Scientist: The target is prephenate dehydrogenase from Atribacterota, possibly a single domain of it: MFGEPGFFLTAQEHDRICALVSHLPHVIANVYASQVYEKDYSFSQLAGSSFRDFTRIAGSSPEVWLDIFLTNQAQILSFIDELEEGIRIMKEIIKSGDVDGLKAFLTKVKKLKERIDGYDSL

The starting minibinder is: SARERFRRNIQRELISFLFFYAKRLSLEELYRFFDRVVEREGADAEDRRFLRRKFDLYVKYYRQ

Co-folded model of the target and the binder:
């Protein structure tokens, strides 16, 4: 166990999971917070709970996160590529004003979250 | 370099371990794992000191 993180998972599978559920969210949070703070600090003074929740982990422990990003680089970069494509698609849906497409996407995400929440309650 | 890759591979394992176990194990158990890993990998005294400073930092982060 201790020499192999998760005895039902390979080291590669373990690194992929960490990248998806921990490392990628920190990439997103830091990039987003950096962009907001660079535009105008006064906007952050008007922010509601959504902004605070989403940016909560931004800027935490730079020395630790430096090492995390460099030690799991390949998995993190792979998920960044996937996120970029997802953002590109969302941008096109918004740009086109495709109401049905946007609703379908948001409904799918809501259903996926409900399934995950129901799974955890079992 | 070979030394950088050696250190980085160990750091990866230590970080990965702490992600799952930092709050589930005692400090004694965490540092026993550290000792086992650096002994297993044959870390010299300089590498062990470097990795220990890093592990202390990671432990602090993951247990807060």
């Amino acid at each position: 166990m201790f020499g192999e993180p998760g005895f039902f998972l390979t080291a590669q599978e373990h690194d992929r999971i960490c990248a998806l559920v921990s490392h990628l969210p920190h990439v997103i949070a830091n990039v987003y917070a950096s962009q907001v703070y660079e535009k105008d600090y006064s906007f952050s003074q008007l922010a509601g709970s959504s902004f605070r929740d989403f940016t909560r982990i931004a800027g935490s422990s730079p020395e630790v996160w430096l090492d995390i990003f460099l030690t799991n680089q390949a998995q993190i970069l792979s998920f960044i590529d996937e996120l970029e494509e997802g953002i590109r698609i969302m941008k096109e849906i918004i740009k086109s004003g495709d109401v049905d497409g946007l609703k379908a996407f948001l409904t799918k995400v809501k259903k996926l979250k409900e399934r995950i929440d129901g799974y955890d309650s079992l | 370099s070979a030394r950088e890759r050696f250190r980085r591979n160990i750091q990866r394992e230590l970080i990965s371990f702490l992600f799952f176990y930092a709050k589930r194990l005692s400090l004694e158990e965490l540092y026993r794992f550290f000792d086992r890993v650096v002994e297993r990998e044959g870390a010299d005294a300089e590498d062990r000191r470097f990795l220990r400073r890093k592990f202390d930092l990671y432990v602090k982060y993951y247990r807060q």

Colleague: All structures and binding outcomes here are computed, and none has been measured.

Scientist: Is predicted binding gained or reduced with R8N and K54Q in the binder?

Colleague: Greatly reduced. Originally, R8 on the binder's first helix rests against target L70 and T71, while K54 on the third forms salt bridges with target E63 and D67. The variant has no reliable placement. Both replacements are neutral, so losing positive charge beside those acids is a plausible cause.

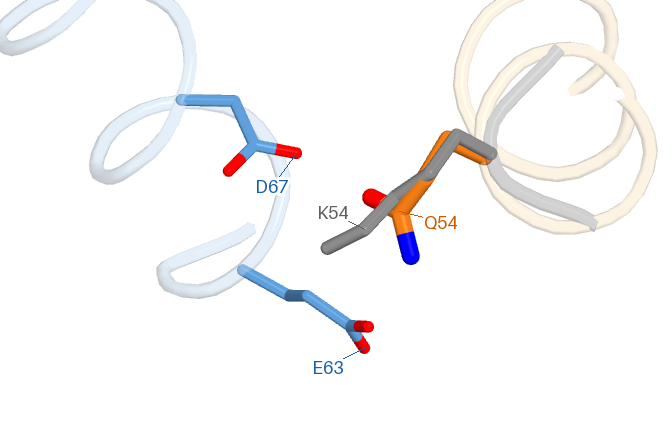
K54Q beside target E63 and D67, overlaid on the earlier design's pose, with the old side chain gray, the new orange and target residues blue. Each close-up shows one of several predicted models, with close polar atoms joined by dashes; some don't hold up in repeat predictions, and the text doesn't count them.

Scientist: Tell me whether F20Q with L57H leaves predicted binding better or worse.

Colleague: Worse. F20, on the first helix, lies against target H14 and C18, and L57, on the third, against target E63. Two more polar side chains may pack less well, but the variant's position is too uncertain to tell.

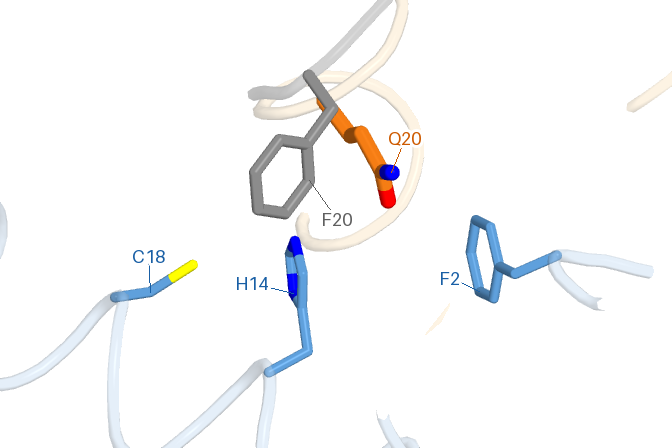
F20Q with target F2, H14 and C18.

Scientist: True or false: with S16E and F20G, predicted binding falls below that of the parent sequence, our best so far.

Colleague: True, it is weaker, with no dependable pose. S16, on the first helix, only grazes target H14 and D15. Glutamate there might repel that aspartate, while glycine removes the F20 ring altogether.

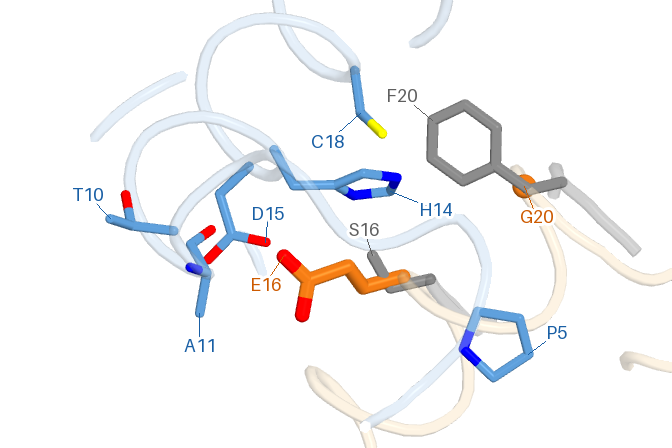
S16E and F20G with target H14, D15 and C18.

Scientist: Is the Q11H, R12H variant a predicted improvement or regression?

Colleague: A large regression. On the parent's first helix, Q11 hydrogen-bonds to target D67, and R12 pairs with target D15 and leans on T71. The variant's docking is unresolved. Histidine is shorter than arginine and mostly uncharged, so it probably cannot replace that salt bridge.

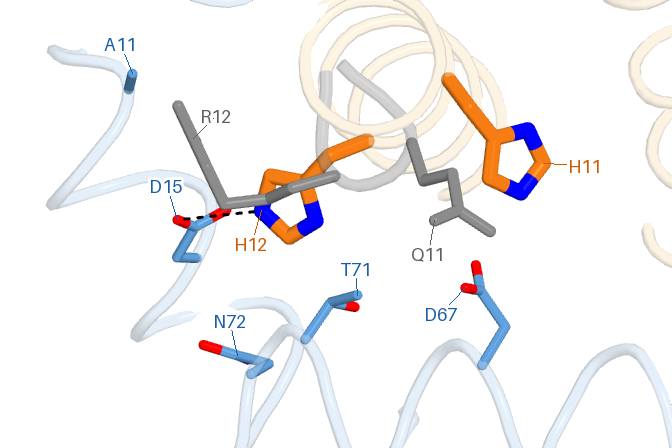
Q11H and R12H with target D15, D67 and T71.

Scientist: Are R12W and Q64N predicted to strengthen or weaken binding?

Colleague: To weaken it, leaving the pose in doubt. Q64, at the binder's tail, only brushes target S61. The likelier cause is R12W, since tryptophan offers target D15 bulk but no opposite charge.

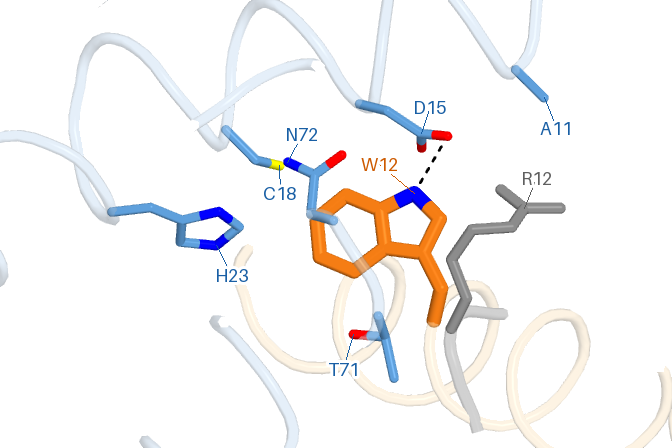
R12W with target D15 and T71.

Scientist: Which direction does predicted binding move with Q11E, E13D and Y21F?

Colleague: Sharply downward, without a trustworthy pose. All sit on the first helix, where E13 scarcely reaches target F2 and Y21 has no lasting contact. That casts suspicion on Q11E, which puts a negative charge where glutamine bonded to target D67.

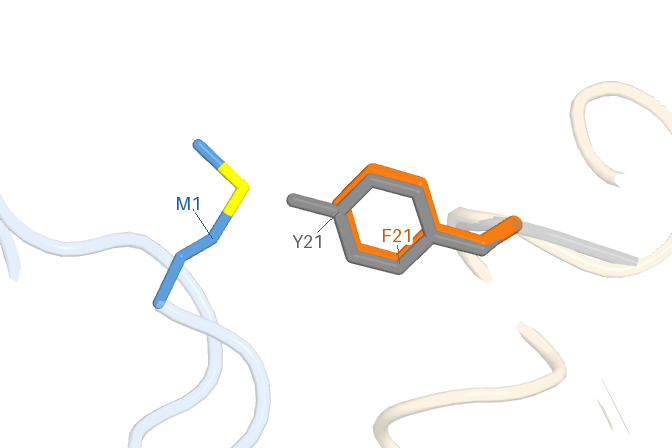
Y21F near target M1, overlaid on the earlier design's pose.

Scientist: Is predicted binding gained or reduced with Q11M, L14F and I15W?

Colleague: Gained, and this becomes the parent sequence. On the first helix, I15 touched target D67 and I68. W15 spreads across target C18, H23, I68 and N72, and hydrogen-bonds to T71. M11 trades glutamine's hydrogen bond for packing against target D67, while position 14 makes no stable contact either way. Elsewhere, binder Y61 gains a hydrogen bond to target H26. Tryptophan's broad ring looks like the main benefit, though the swaps come together.

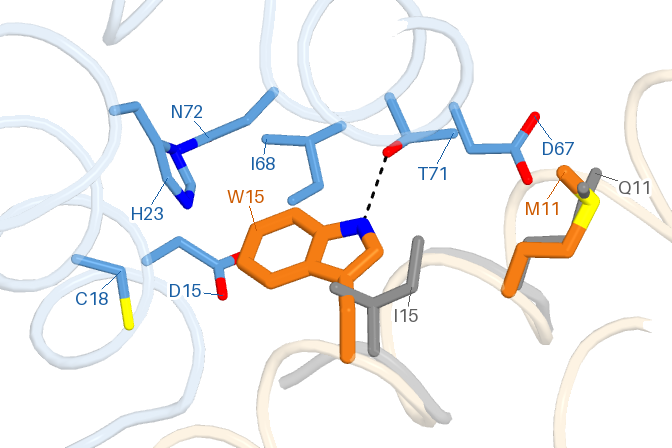
I15W and Q11M with target C18, H23, D67, I68, T71 and N72.

Scientist: Tell me whether F17V with K54T leaves predicted binding better or worse.

Colleague: Much worse, and the binder cannot be placed reliably. F17, on the first helix, has no persistent target contact in this parent. Threonine at 54 is short and neutral, unable to form salt bridges with target E63 and D67. Both variants lacking this lysine suffer badly, suggesting its charge matters.

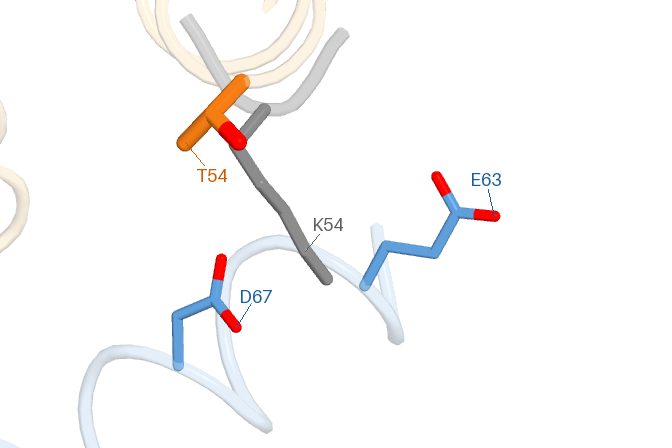
K54T with target E63 and D67.

Scientist: True or false: with W15Y and Y61L, predicted binding falls below the parent's.

Colleague: True, far below, with the pose unsettled. Y61, on the third helix, packs against target S61, V64 and W65 and hydrogen-bonds to H26 and W65. Leucine's side chain cannot make such bonds, and tyrosine at 15 may cover less of tryptophan's site.

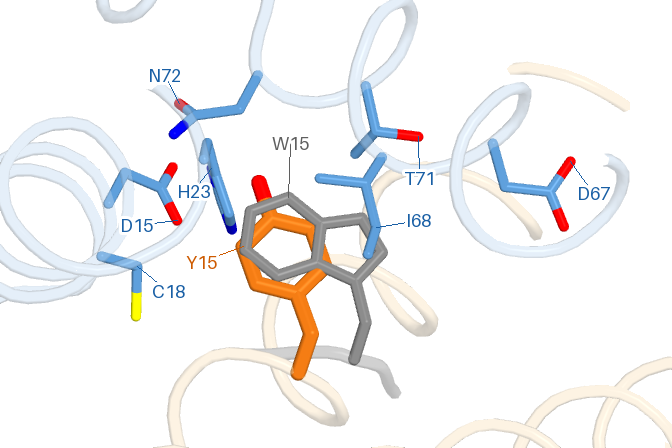
W15Y with target C18, H23, I68, T71 and N72.

Scientist: Is the R12G, L57R, Y61N variant a predicted improvement or regression?

Colleague: A severe regression, with no convincing pose. Glycine removes the salt bridge to target D15, arginine replaces a leucine nestled against target E63 and V64, and asparagine removes the ring beside target W65. Any of these could contribute.

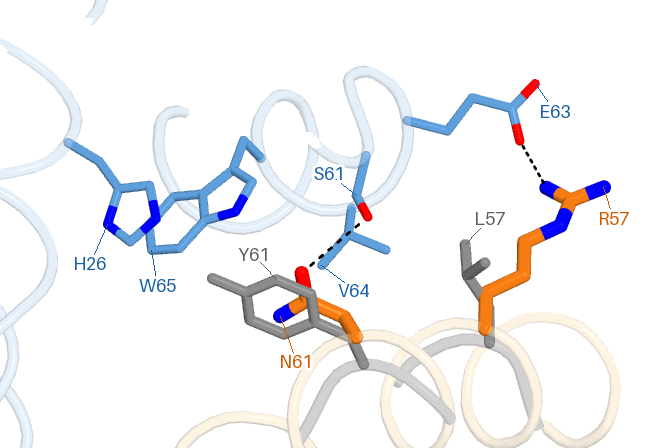
Y61N and L57R with target S61, E63, V64 and W65.

Scientist: Are W15H and Y62W predicted to strengthen or weaken binding?

Colleague: To weaken it. Binder H15 keeps the hydrogen bond to target T71 and packs against D67, I68 and T71, but no longer reaches C18, H23 or N72. On the third helix, W62 contacts target V64 and I68, where tyrosine only skimmed I68. Binder Y61 also loses its bond to target H26. I infer that tryptophan's breadth at 15 matters beyond its hydrogen bond.

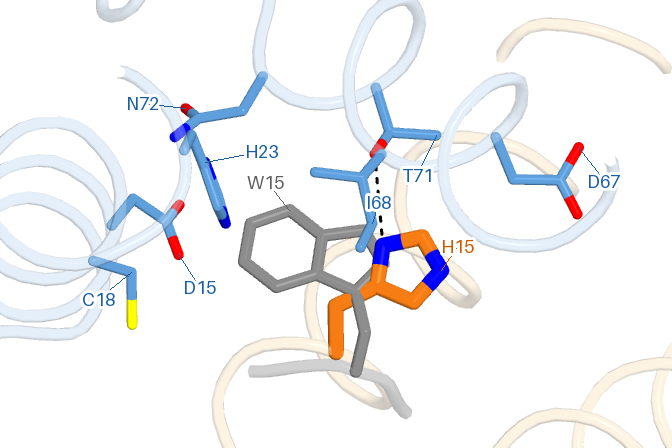
W15H with target C18, H23, D67, I68, T71 and N72.

Scientist: Which direction does predicted binding move with F20N and Y58M?

Colleague: Steeply downward, and the placement becomes unreliable. F20 only grazes target H14 in this parent. Y58, on the third helix, packs against target V64 and D67 and hydrogen-bonds to D67. Methionine has neither ring nor hydroxyl, making it the stronger suspect.

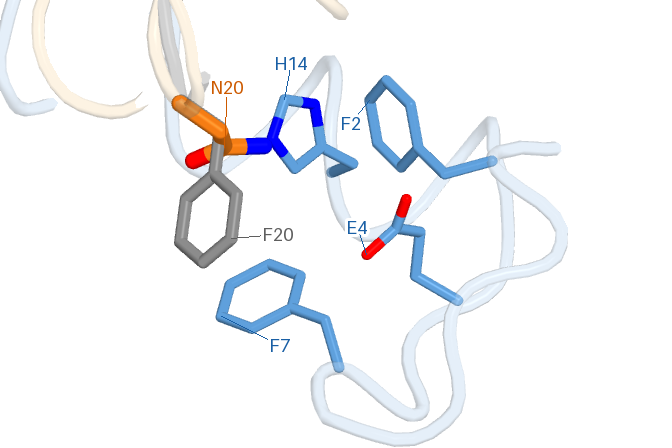
F20N with target F2, E4, F7 and H14.

Scientist: Is predicted binding gained or reduced with F33M and L57G?

Colleague: Reduced. Position 33, on the second helix, has no consistent target contact before or after. L57 packed against target E63 and V64, whereas glycine hardly reaches V64. That lost packing may explain it, and glycine could also loosen the helix.

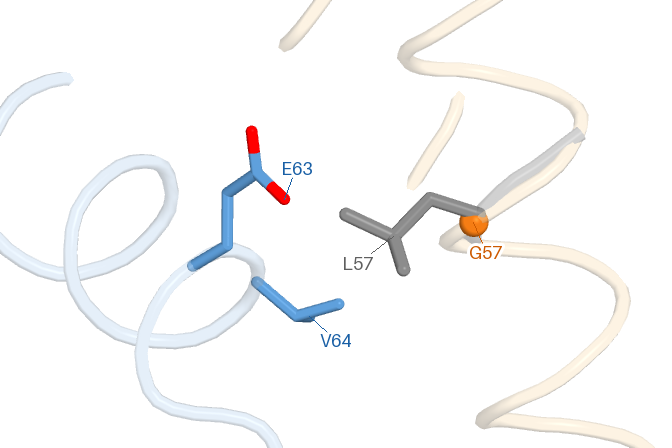
L57G with target E63 and V64.

Scientist: Tell me whether E13Q with Y61H leaves predicted binding better or worse.

Colleague: Better, so both swaps enter the parent sequence. Position 13 makes no firm target contact in either form. Binder H61 retains the packing against target S61, V64 and W65, and hydrogen-bonds to S61 where tyrosine bonded to H26 and W65. Unlike leucine or asparagine, histidine keeps an aromatic ring with a polar edge, which may suit this site. E13Q might also help by removing negative charge.

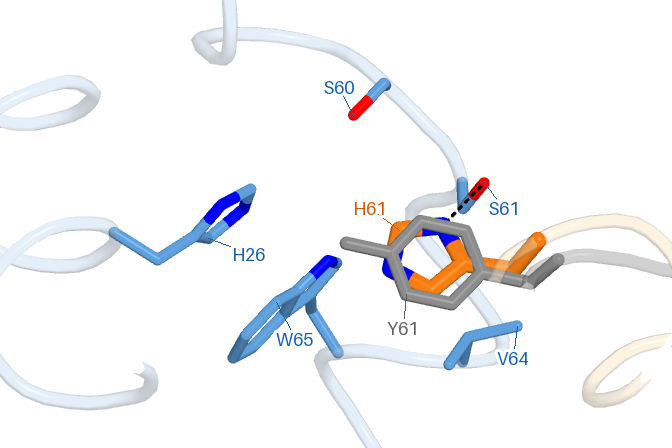
Y61H with target H26, S61, V64 and W65.

Scientist: True or false: with S16G and F20D, predicted binding falls below the parent's.

Colleague: False; it improves, and both swaps carry forward. In the outgoing parent, S16 hydrogen-bonds to target H14, and F20 packs against target E4 and H14. Now G16 only brushes that histidine, while D20 packs against it and takes over the hydrogen bonding. Binder W15 also gains contact with target D15. A carboxylate may suit histidine especially well, but the earlier swaps at 20 had different partners, so the comparison is unclear.

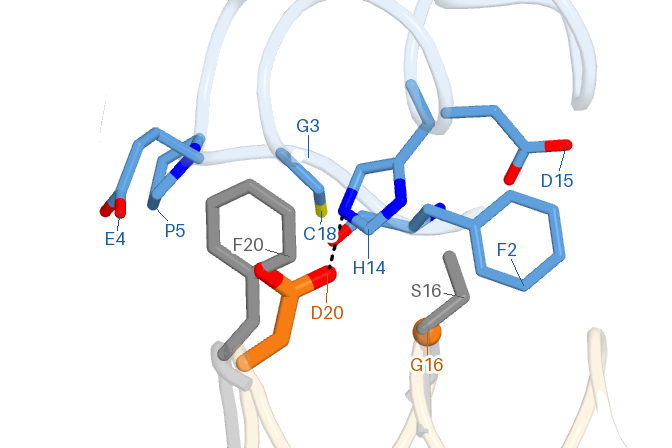
F20D and S16G with target E4, H14 and D15.

Scientist: Is the R24K, Y58F variant a predicted improvement or regression?

Colleague: A regression. Position 24, on the first helix, has no sustained target contact with either residue. F58 still packs against target V64 and D67 and adds I68, but loses the hydrogen bond to D67. That points to tyrosine's hydroxyl, which methionine also lacked.

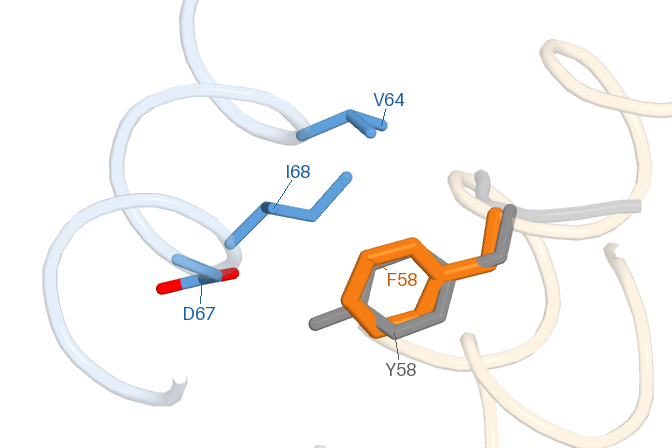
Y58F with target V64, D67 and I68.

Scientist: Are A22G and Y62F predicted to strengthen or weaken binding?

Colleague: Neither; predicted binding stays about the same, and the parent sequence stands. Position 22, on the first helix, holds no target contact, and either ring at 62 just skims target I68. This hydroxyl, unlike that of Y58, appears dispensable.

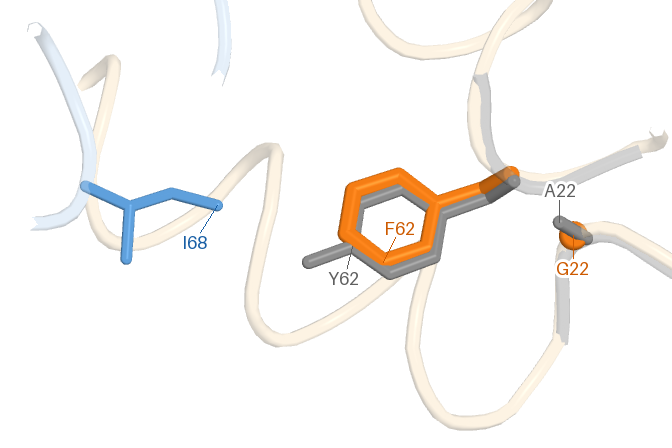
Y62F and A22G with target I68.

Scientist: Which design comes out best overall?

Colleague: The one carrying Q11M, E13Q, L14F, I15W, S16G, F20D and Y61H. Its predicted binding is far better than the starting design's, and its interface is modelled with confidence.

Its sequence is: SARERFRRNIMRQFWGFLFDYAKRLSLEELYRFFDRVVEREGADAEDRRFLRRKFDLYVKHYRQ

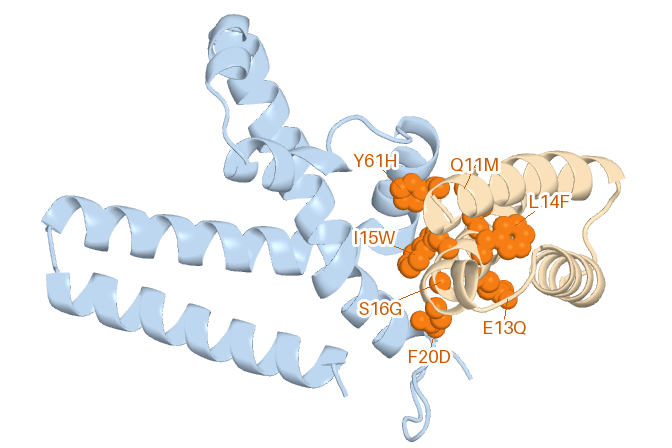
The final complex, with the target pale blue, the binder pale orange and side chains that differ from the start as orange spheres.

Scientist: What does this target want from a binder?

Colleague: The predictions favor packing and polar contacts from two helices, though no swap is tested alone.

On the first helix, they favor tryptophan at 15, spanning target D15, C18, H23, I68 and N72 and bonding to T71. Around it, R8 meets target T71, M11 meets D67, R12 meets D15, and F19, never varied, covers C18 and S22. Aspartate at 20, paired with glycine at 16, suits target H14.

On the third helix, they favor positive charge facing the target's acids: K54 pairs with target E63 and D67, and R53 with E63. Leucine at 57 supplies packing, tyrosine at 58 offers its hydroxyl to target D67, and histidine at 61 packs against target V64 while bonding to S61 and W65.

They disfavor removing the positive charge at 12 or 54, placing an acid at 11, shrinking the ring at 15, replacing L57 with glycine or a polar residue, dropping the hydroxyl at 58, and losing the aromatic ring at 61.